A nanobody against bacterial ammonia monooxygenase

The target was a bacterial ammonia monooxygenase, or one domain of it: MSGFTRLSAVLEDADGKLFFGCPGCNMLHGLNVLNGLKPDWTWNGDAEKPKFSPSVLVTYRWGPEQAEVRCHSFAREGRIEFFSDCTHALAGKTVDLPSVEDY

The binder began as this nanobody: QLQLVESGGGLVQPGGSLRLSCEASGFMFGNDHSGWYRQAPGKQRELVAFIHRIGPIKYADSVKGRFTISRDNAKNTVYLQMNSLRPEDTAIYYCAASINSPNTYRIYWGKGTPVTVSS

Predicted structure:
Amino acid sequence: MSGFTRLSAVLEDADGKLFFGCPGCNMLHGLNVLNGLKPDWTWNGDAEKPKFSPSVLVTYRWGPEQAEVRCHSFAREGRIEFFSDCTHALAGKTVDLPSVEDY
Amino acid sequence: QLQLVESGGGLVQPGGSLRLSCEASGFMFGNDHSGWYRQAPGKQRELVAFIHRIGPIKYADSVKGRFTISRDNAKNTVYLQMNSLRPEDTAIYYCAASINSPNTYRIYWGKGTPVTVSS
Repeated sequence: MSGFTRLSAVLEDADGKLFFGCPGCNMLHGLNVLNGLKPDWTWNGDAEKPKFSPSVLVTYRWGPEQAEVRCHSFAREGRIEFFSDCTHALAGKTVDLPSVEDY
Repeated sequence: QLQLVESGGGLVQPGGSLRLSCEASGFMFGNDHSGWYRQAPGKQRELVAFIHRIGPIKYADSVKGRFTISRDNAKNTVYLQMNSLRPEDTAIYYCAASINSPNTYRIYWGKGTPVTVSS
């Protein structure tokens, strides 16, 4: 029933969309990579230490205050680098990619 | 304009069941992935279940076997059937839809529907 293929501790595949955990947003983000859909991201092909290009910009409004969230990051070498323009607590920080099981 | 509207929350005793609904307007659930998240007071938002556009489903370990996500494309609605409810399931439940856009990843959230599991 899952339909997800576990590529590594940090990366999953569902029909060519690749999912990784974002500790800044506390959720999985799924990028078009291998499915022929646009817009898409380029992957280095390394499941253990994925790199995606270009950077990932995630935006939304959420909660009772409809607070605007901006999460801007770059995944490489098994880590996620958050740019300083993020609105969450990990802005400007670099952390290891979490296990997809945590999400 | 894009809108997600949740319904079906309420007060229920432990062991009971609820069915949540999330109806979308301004886009179709079948075009990307969507799901349910929850947040209890003082805790971080967490994934409950999500469903990919072509059918793959993921559940949080804490709800696996008790909750079932489904989608009705004709009604443009995503459901969460919650069985064997526990006090730890008490939270505000939010529907979300995620869409890839040029160089961005956008998430649309509903306003939330409260669920309380208490005797």

The site lay mostly on target strands. The binder's CDR3 loop paired with the backbone of target L57 and T59, beside the nonpolar M27, V58 and Y60. CDR1 and CDR2 met target F4 and F19 and the charged E12, D15 and K17. Numbering is sequential along each chain, not by an antibody scheme. All structures and all changes in binding were computed, not measured.

The first mutant combined K58→N and T104→M. Binder K58 had formed a salt bridge with target E12 and touched F4 and L28, while T104 had rested on target L57. Predicted binding went down sharply. No reliable pose emerged, and neither change could be blamed alone. The starting sequence remained the working design.

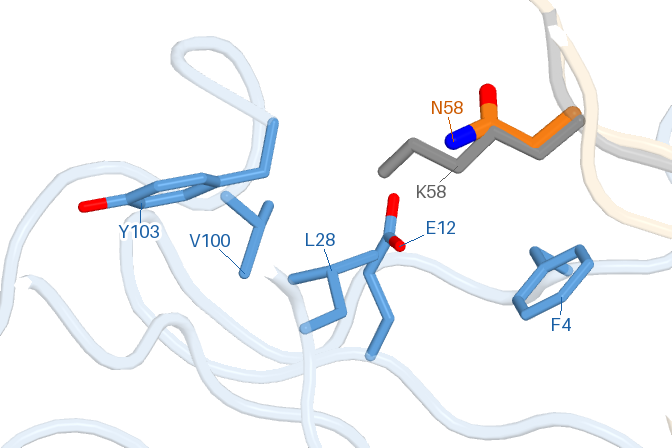
K58→N is overlaid on the earlier pose near target F4, E12 and L28, with the old side chain gray, the new one orange and target residues blue. Here and below, any dashes link polar atoms that lie close in one sampled model; some don't hold up in repeat predictions, and the text doesn't count them.

I107→Y replaced a CDR3 isoleucine that lay against target M27, V58 and Y60 and paired with the T59 backbone. The mutant was predicted to lose affinity. Tyrosine kept those contacts and added a hydrogen bond to the target L28 backbone, so the ring's shape may have cost more than the bond supplied.

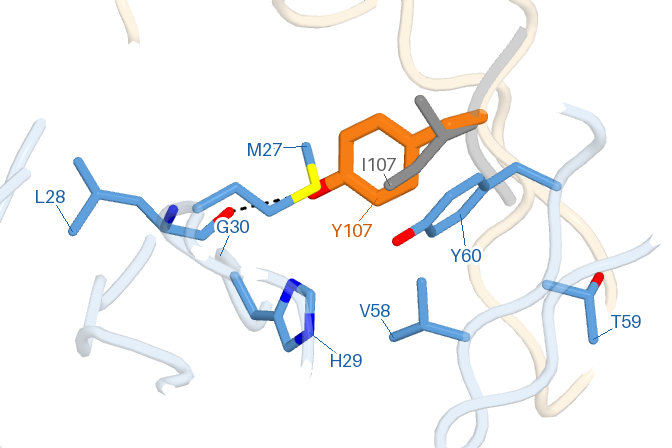
I107→Y is shown with target M27, L28, V58 and Y60.

M28→T altered a CDR1 residue with no lasting hold on the target. The computed verdict was a probable gain in affinity. Threonine made no stable contact either, and binder T104 slipped from target L57, so the contacts did not explain the gain. The change entered the working design.

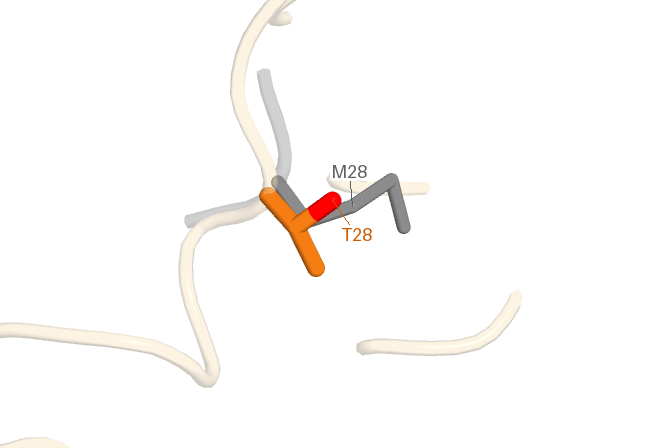
M28→T is shown with no target residue near enough to draw.

Y105→R and I107→D came together. Binder Y105 had covered target H29, G30 and V58, next to the isoleucine's patch. Modelled binding came out much weaker than for the working design. Arginine kept only a backbone bond to target L57, and aspartate lost target M27 and V58. Charged groups probably suited this largely nonpolar surface poorly.

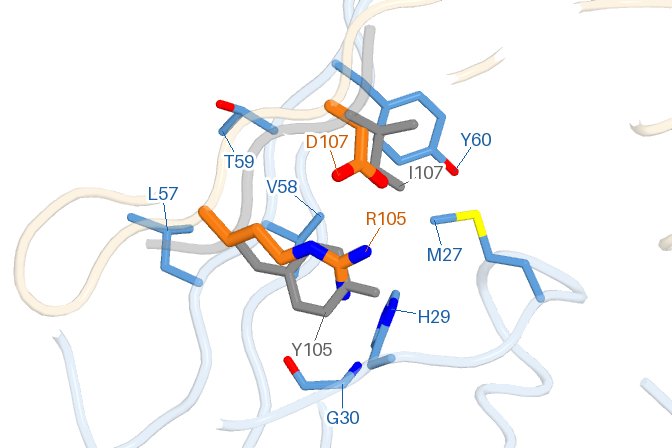
Y105→R and I107→D are shown with target M27, H29, V58 and Y60.

P56→Y replaced a CDR2 proline that only grazed target S2, G3, F4 and A14. Predicted binding stayed put. Tyrosine settled against target F4 and A14, and binder H52 bonded to the A14 backbone, but these additions brought no clear benefit and proline stayed.

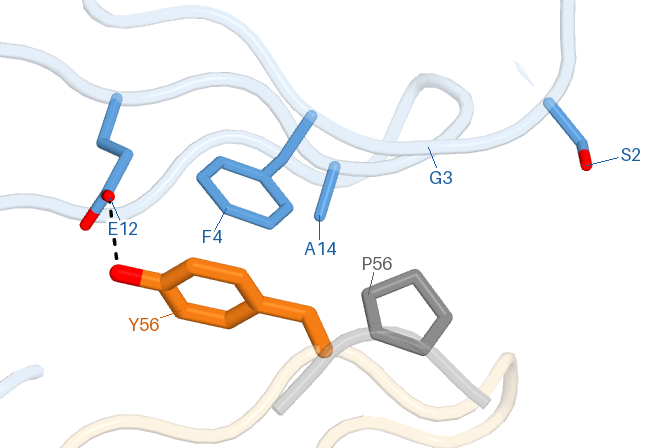
P56→Y is shown beside target F4 and A14.

I107→D was then made alone, at the position facing target M27, V58 and Y60. This mutant was expected to lose much of its affinity. Aspartate held target Y60 and the T59 backbone but again gave up M27 and V58. A carboxylate is costly to strip of water, which probably made this change damaging by itself.

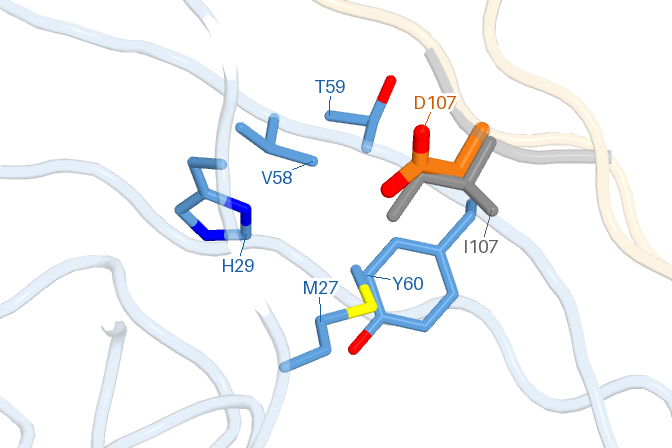
I107→D is shown with target M27, V58, T59 and Y60.

F50→Y, at a CDR2 residue touching target F4, F19 and L28, was paired with I107→R. The calculation pointed to a large loss in affinity. Tyrosine kept the phenylalanine's partners, while arginine bonded to the target L28 backbone but left V58. Arginine was a plausible cause, though the tyrosine hydroxyl could also have contributed.

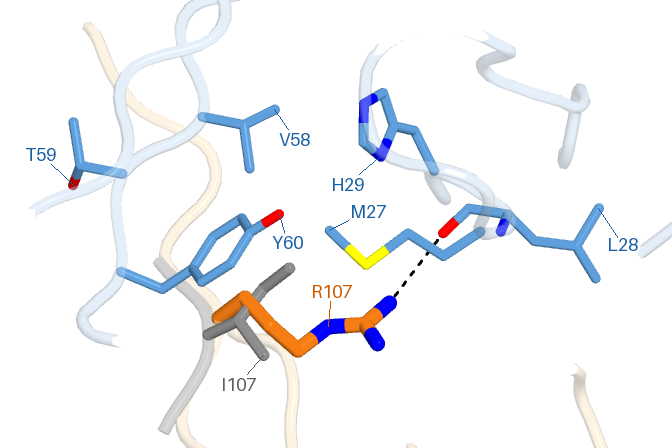
I107→R is shown with target M27, L28, V58 and Y60.

I107→M offered the same target patch an unbranched nonpolar side chain. Computed binding came out far weaker than for the working design. Methionine missed target V58, binder Y37 lost target M27, and binder N100 lost hydrogen bonds to target K17 and N32. Nonpolar character was apparently insufficient without isoleucine's shape.

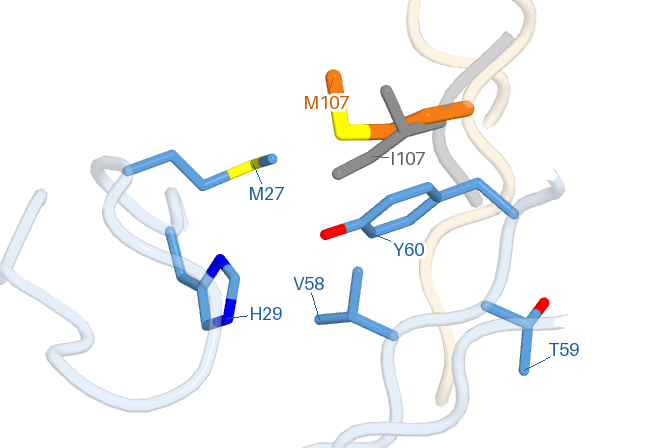
I107→M is shown with target M27, V58 and Y60.

D32→S removed a CDR1 salt bridge to target K17, while I107→L moved the side-chain branch over target M27, V58 and Y60. Predicted binding fell steeply, and the binder could not be placed with confidence. The missing charge, the loss of strand-favoring β-branching, or both may have been responsible.

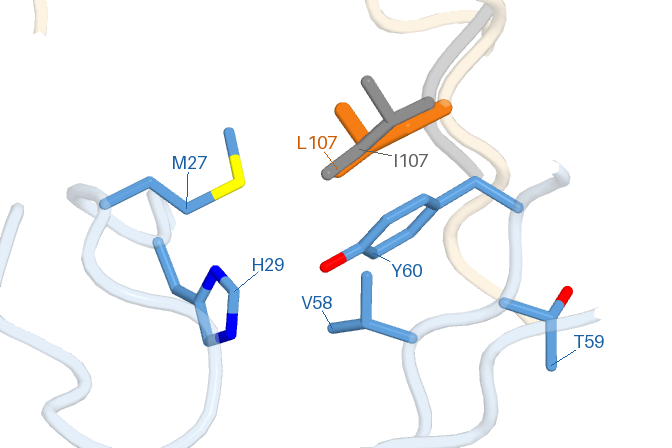
I107→L is shown with target M27, V58 and Y60.

T104→S trimmed a CDR3 residue that now only brushed target W41, L57 and T59. The mutant was predicted to keep the working design's affinity. Serine rested on target L57, suggesting that the methyl group mattered little. The change was not kept.

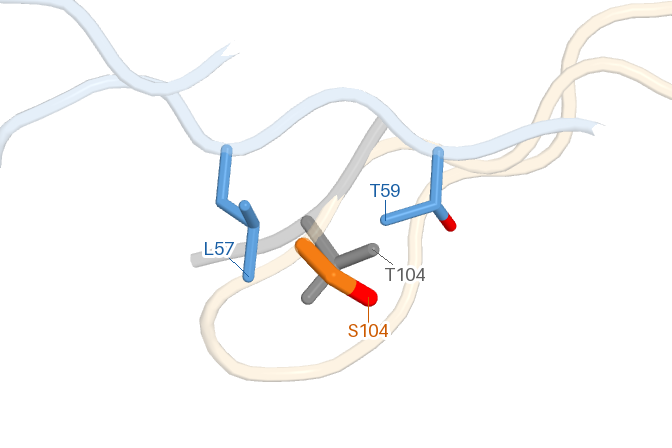
T104→S is shown beside target L57 and T59.

H33→I replaced a CDR1 histidine lying against target K17 and F19. The computed reading was probably no real difference. Isoleucine touched only F19, so the ring seemed dispensable, though histidine remained in the working design.

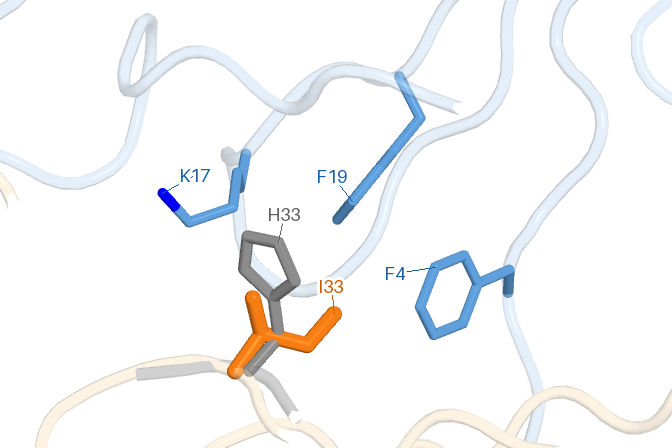
H33→I is shown with target F4, K17 and F19.

H33→F altered that histidine again, together with K58→R at the lysine bridging to target E12. Modelled binding came out about equal to that of the working design. Both replacements preserved the old contacts, and arginine added hydrogen bonds to the backbone of target V100 and Y103, perhaps merely replacing bonds to water. Neither was carried forward.

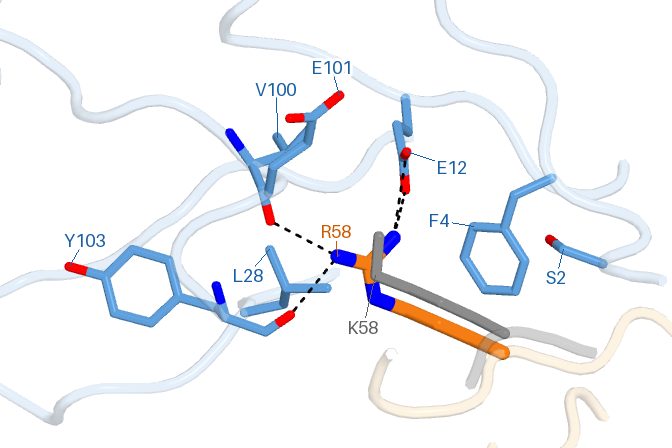
K58→R is shown with target E12, V100 and Y103.

Y105→R, now alone, removed the ring from target H29, G30 and V58. Predicted binding went down. Arginine kept the backbone hydrogen bonds and touched target W41 and V58, but it left H29, and binder N100 lost bonds to target K17 and N32. A charge was probably unwelcome among these nonpolar neighbors.

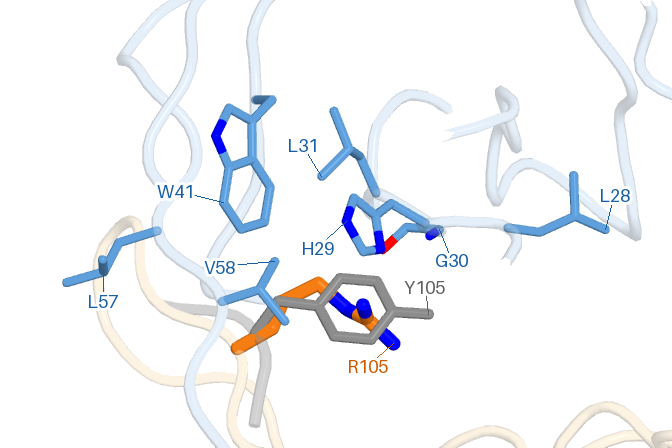
Y105→R is shown with target H29, G30, W41 and V58.

I57→Q changed a CDR2 residue that skimmed target S2, G3 and F4, and Y105→L replaced the tyrosine over target H29, G30 and V58. The mutant was predicted to gain affinity. Glutamine paired backbone to backbone with target S2. Leucine gave up target G30 but kept H29 and V58 and reached L31 and W41. Better nonpolar packing was a plausible reason, although neither change was tested alone. Both joined the working design.

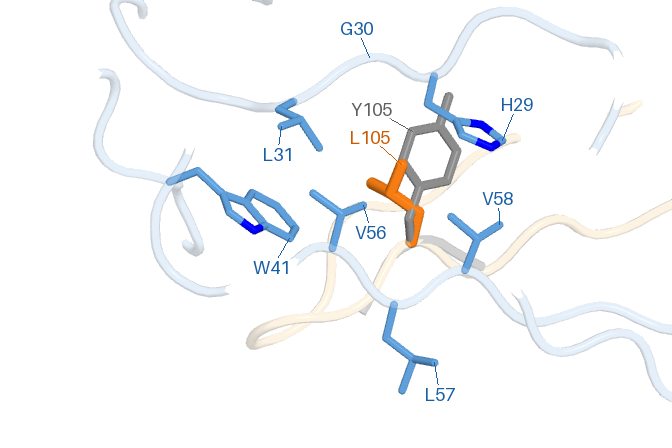
Y105→L is shown with target H29, L31, W41 and V58.

R106→K exchanged a CDR3 residue in only glancing contact with target T59. The estimate suggested no real difference in affinity. Lysine was equally loose against T59, as befitted a conservative swap at a peripheral position, and arginine stayed.

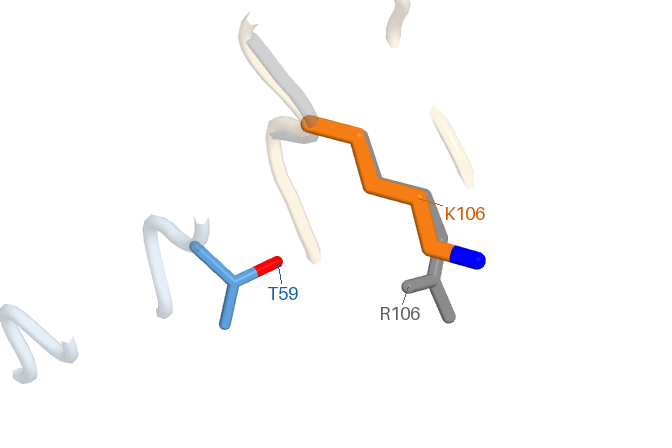
R106→K is shown beside target T59.

R53→Y and N103→V were made together. Binder R53 had formed a salt bridge with target D15, and binder N103 had touched target P54 and bonded to the L57 backbone. Computed binding came out weaker than for the working design. Tyrosine found no steady partner, valine scarcely reached target L57, and binder L105 lost target H29, L31 and W41. Either the broken salt bridge or a shifted CDR3 could have accounted for the loss.

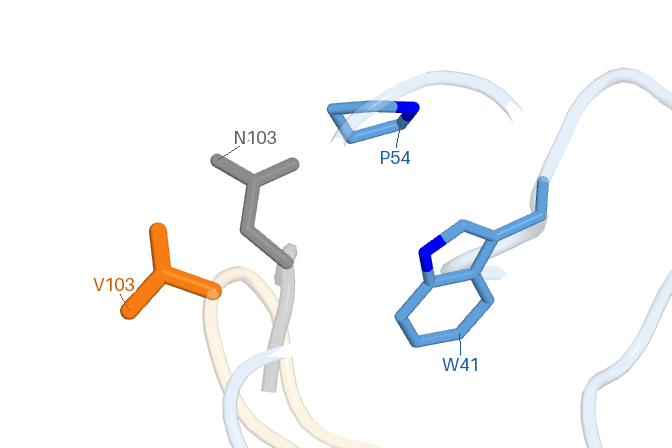
N103→V is shown with target W41 and P54.

H33→I returned alongside R106→F. The histidine now touched target K17, F19 and G30, while the arginine hardly met target T59. Predicted binding held level. Isoleucine kept K17 and F19, phenylalanine lay against T59, and binder D32 lost its salt bridge to target K17. Gains and losses may have cancelled, and neither change was adopted.

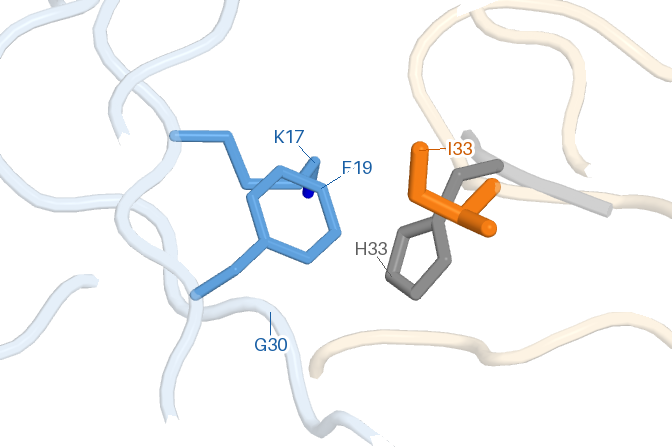
H33→I is shown with target K17, F19 and G30.

The best design carried M28→T, I57→Q and Y105→L, and was predicted to bind far better than the starting nanobody: QLQLVESGGGLVQPGGSLRLSCEASGFTFGNDHSGWYRQAPGKQRELVAFIHRIGPQKYADSVKGRFTISRDNAKNTVYLQMNSLRPEDTAIYYCAASINSPNTLRIYWGKGTPVTVSS

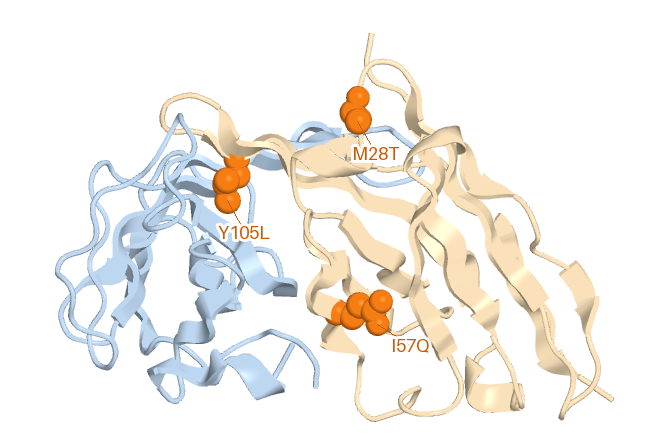
The whole final complex is shown with the target pale blue, the binder pale orange and the side chains from M28→T, I57→Q and Y105→L as orange spheres.

The predictions favored a CDR3 that paired with the backbone of target L57 and T59 and laid well-fitted nonpolar side chains beside it. Binder position 107 was the most demanding: isoleucine against target M27, V58 and Y60 outperformed tyrosine, methionine and aspartate. At binder position 105, they favored leucine reaching target L31 and W41, at least in company with glutamine at binder 57. Threonine was preferred at binder 28, for no reason visible in the contacts.

Around this core, the favored design kept binder F50 on target F4 and F19, and binder W109 on target M27, Y60 and W62. It also kept salt bridges from binder D32, R53 and K58 to target K17, D15 and E12, respectively. Mutants that removed one of these binder charges fared worse, though each carried a second change. Binder positions 33, 56, 104 and 106 tolerated the replacements tried without gaining from them. Above all, the predictions argued against charge at binder 105 or 107, and against trading a close nonpolar fit for an extra hydrogen bond.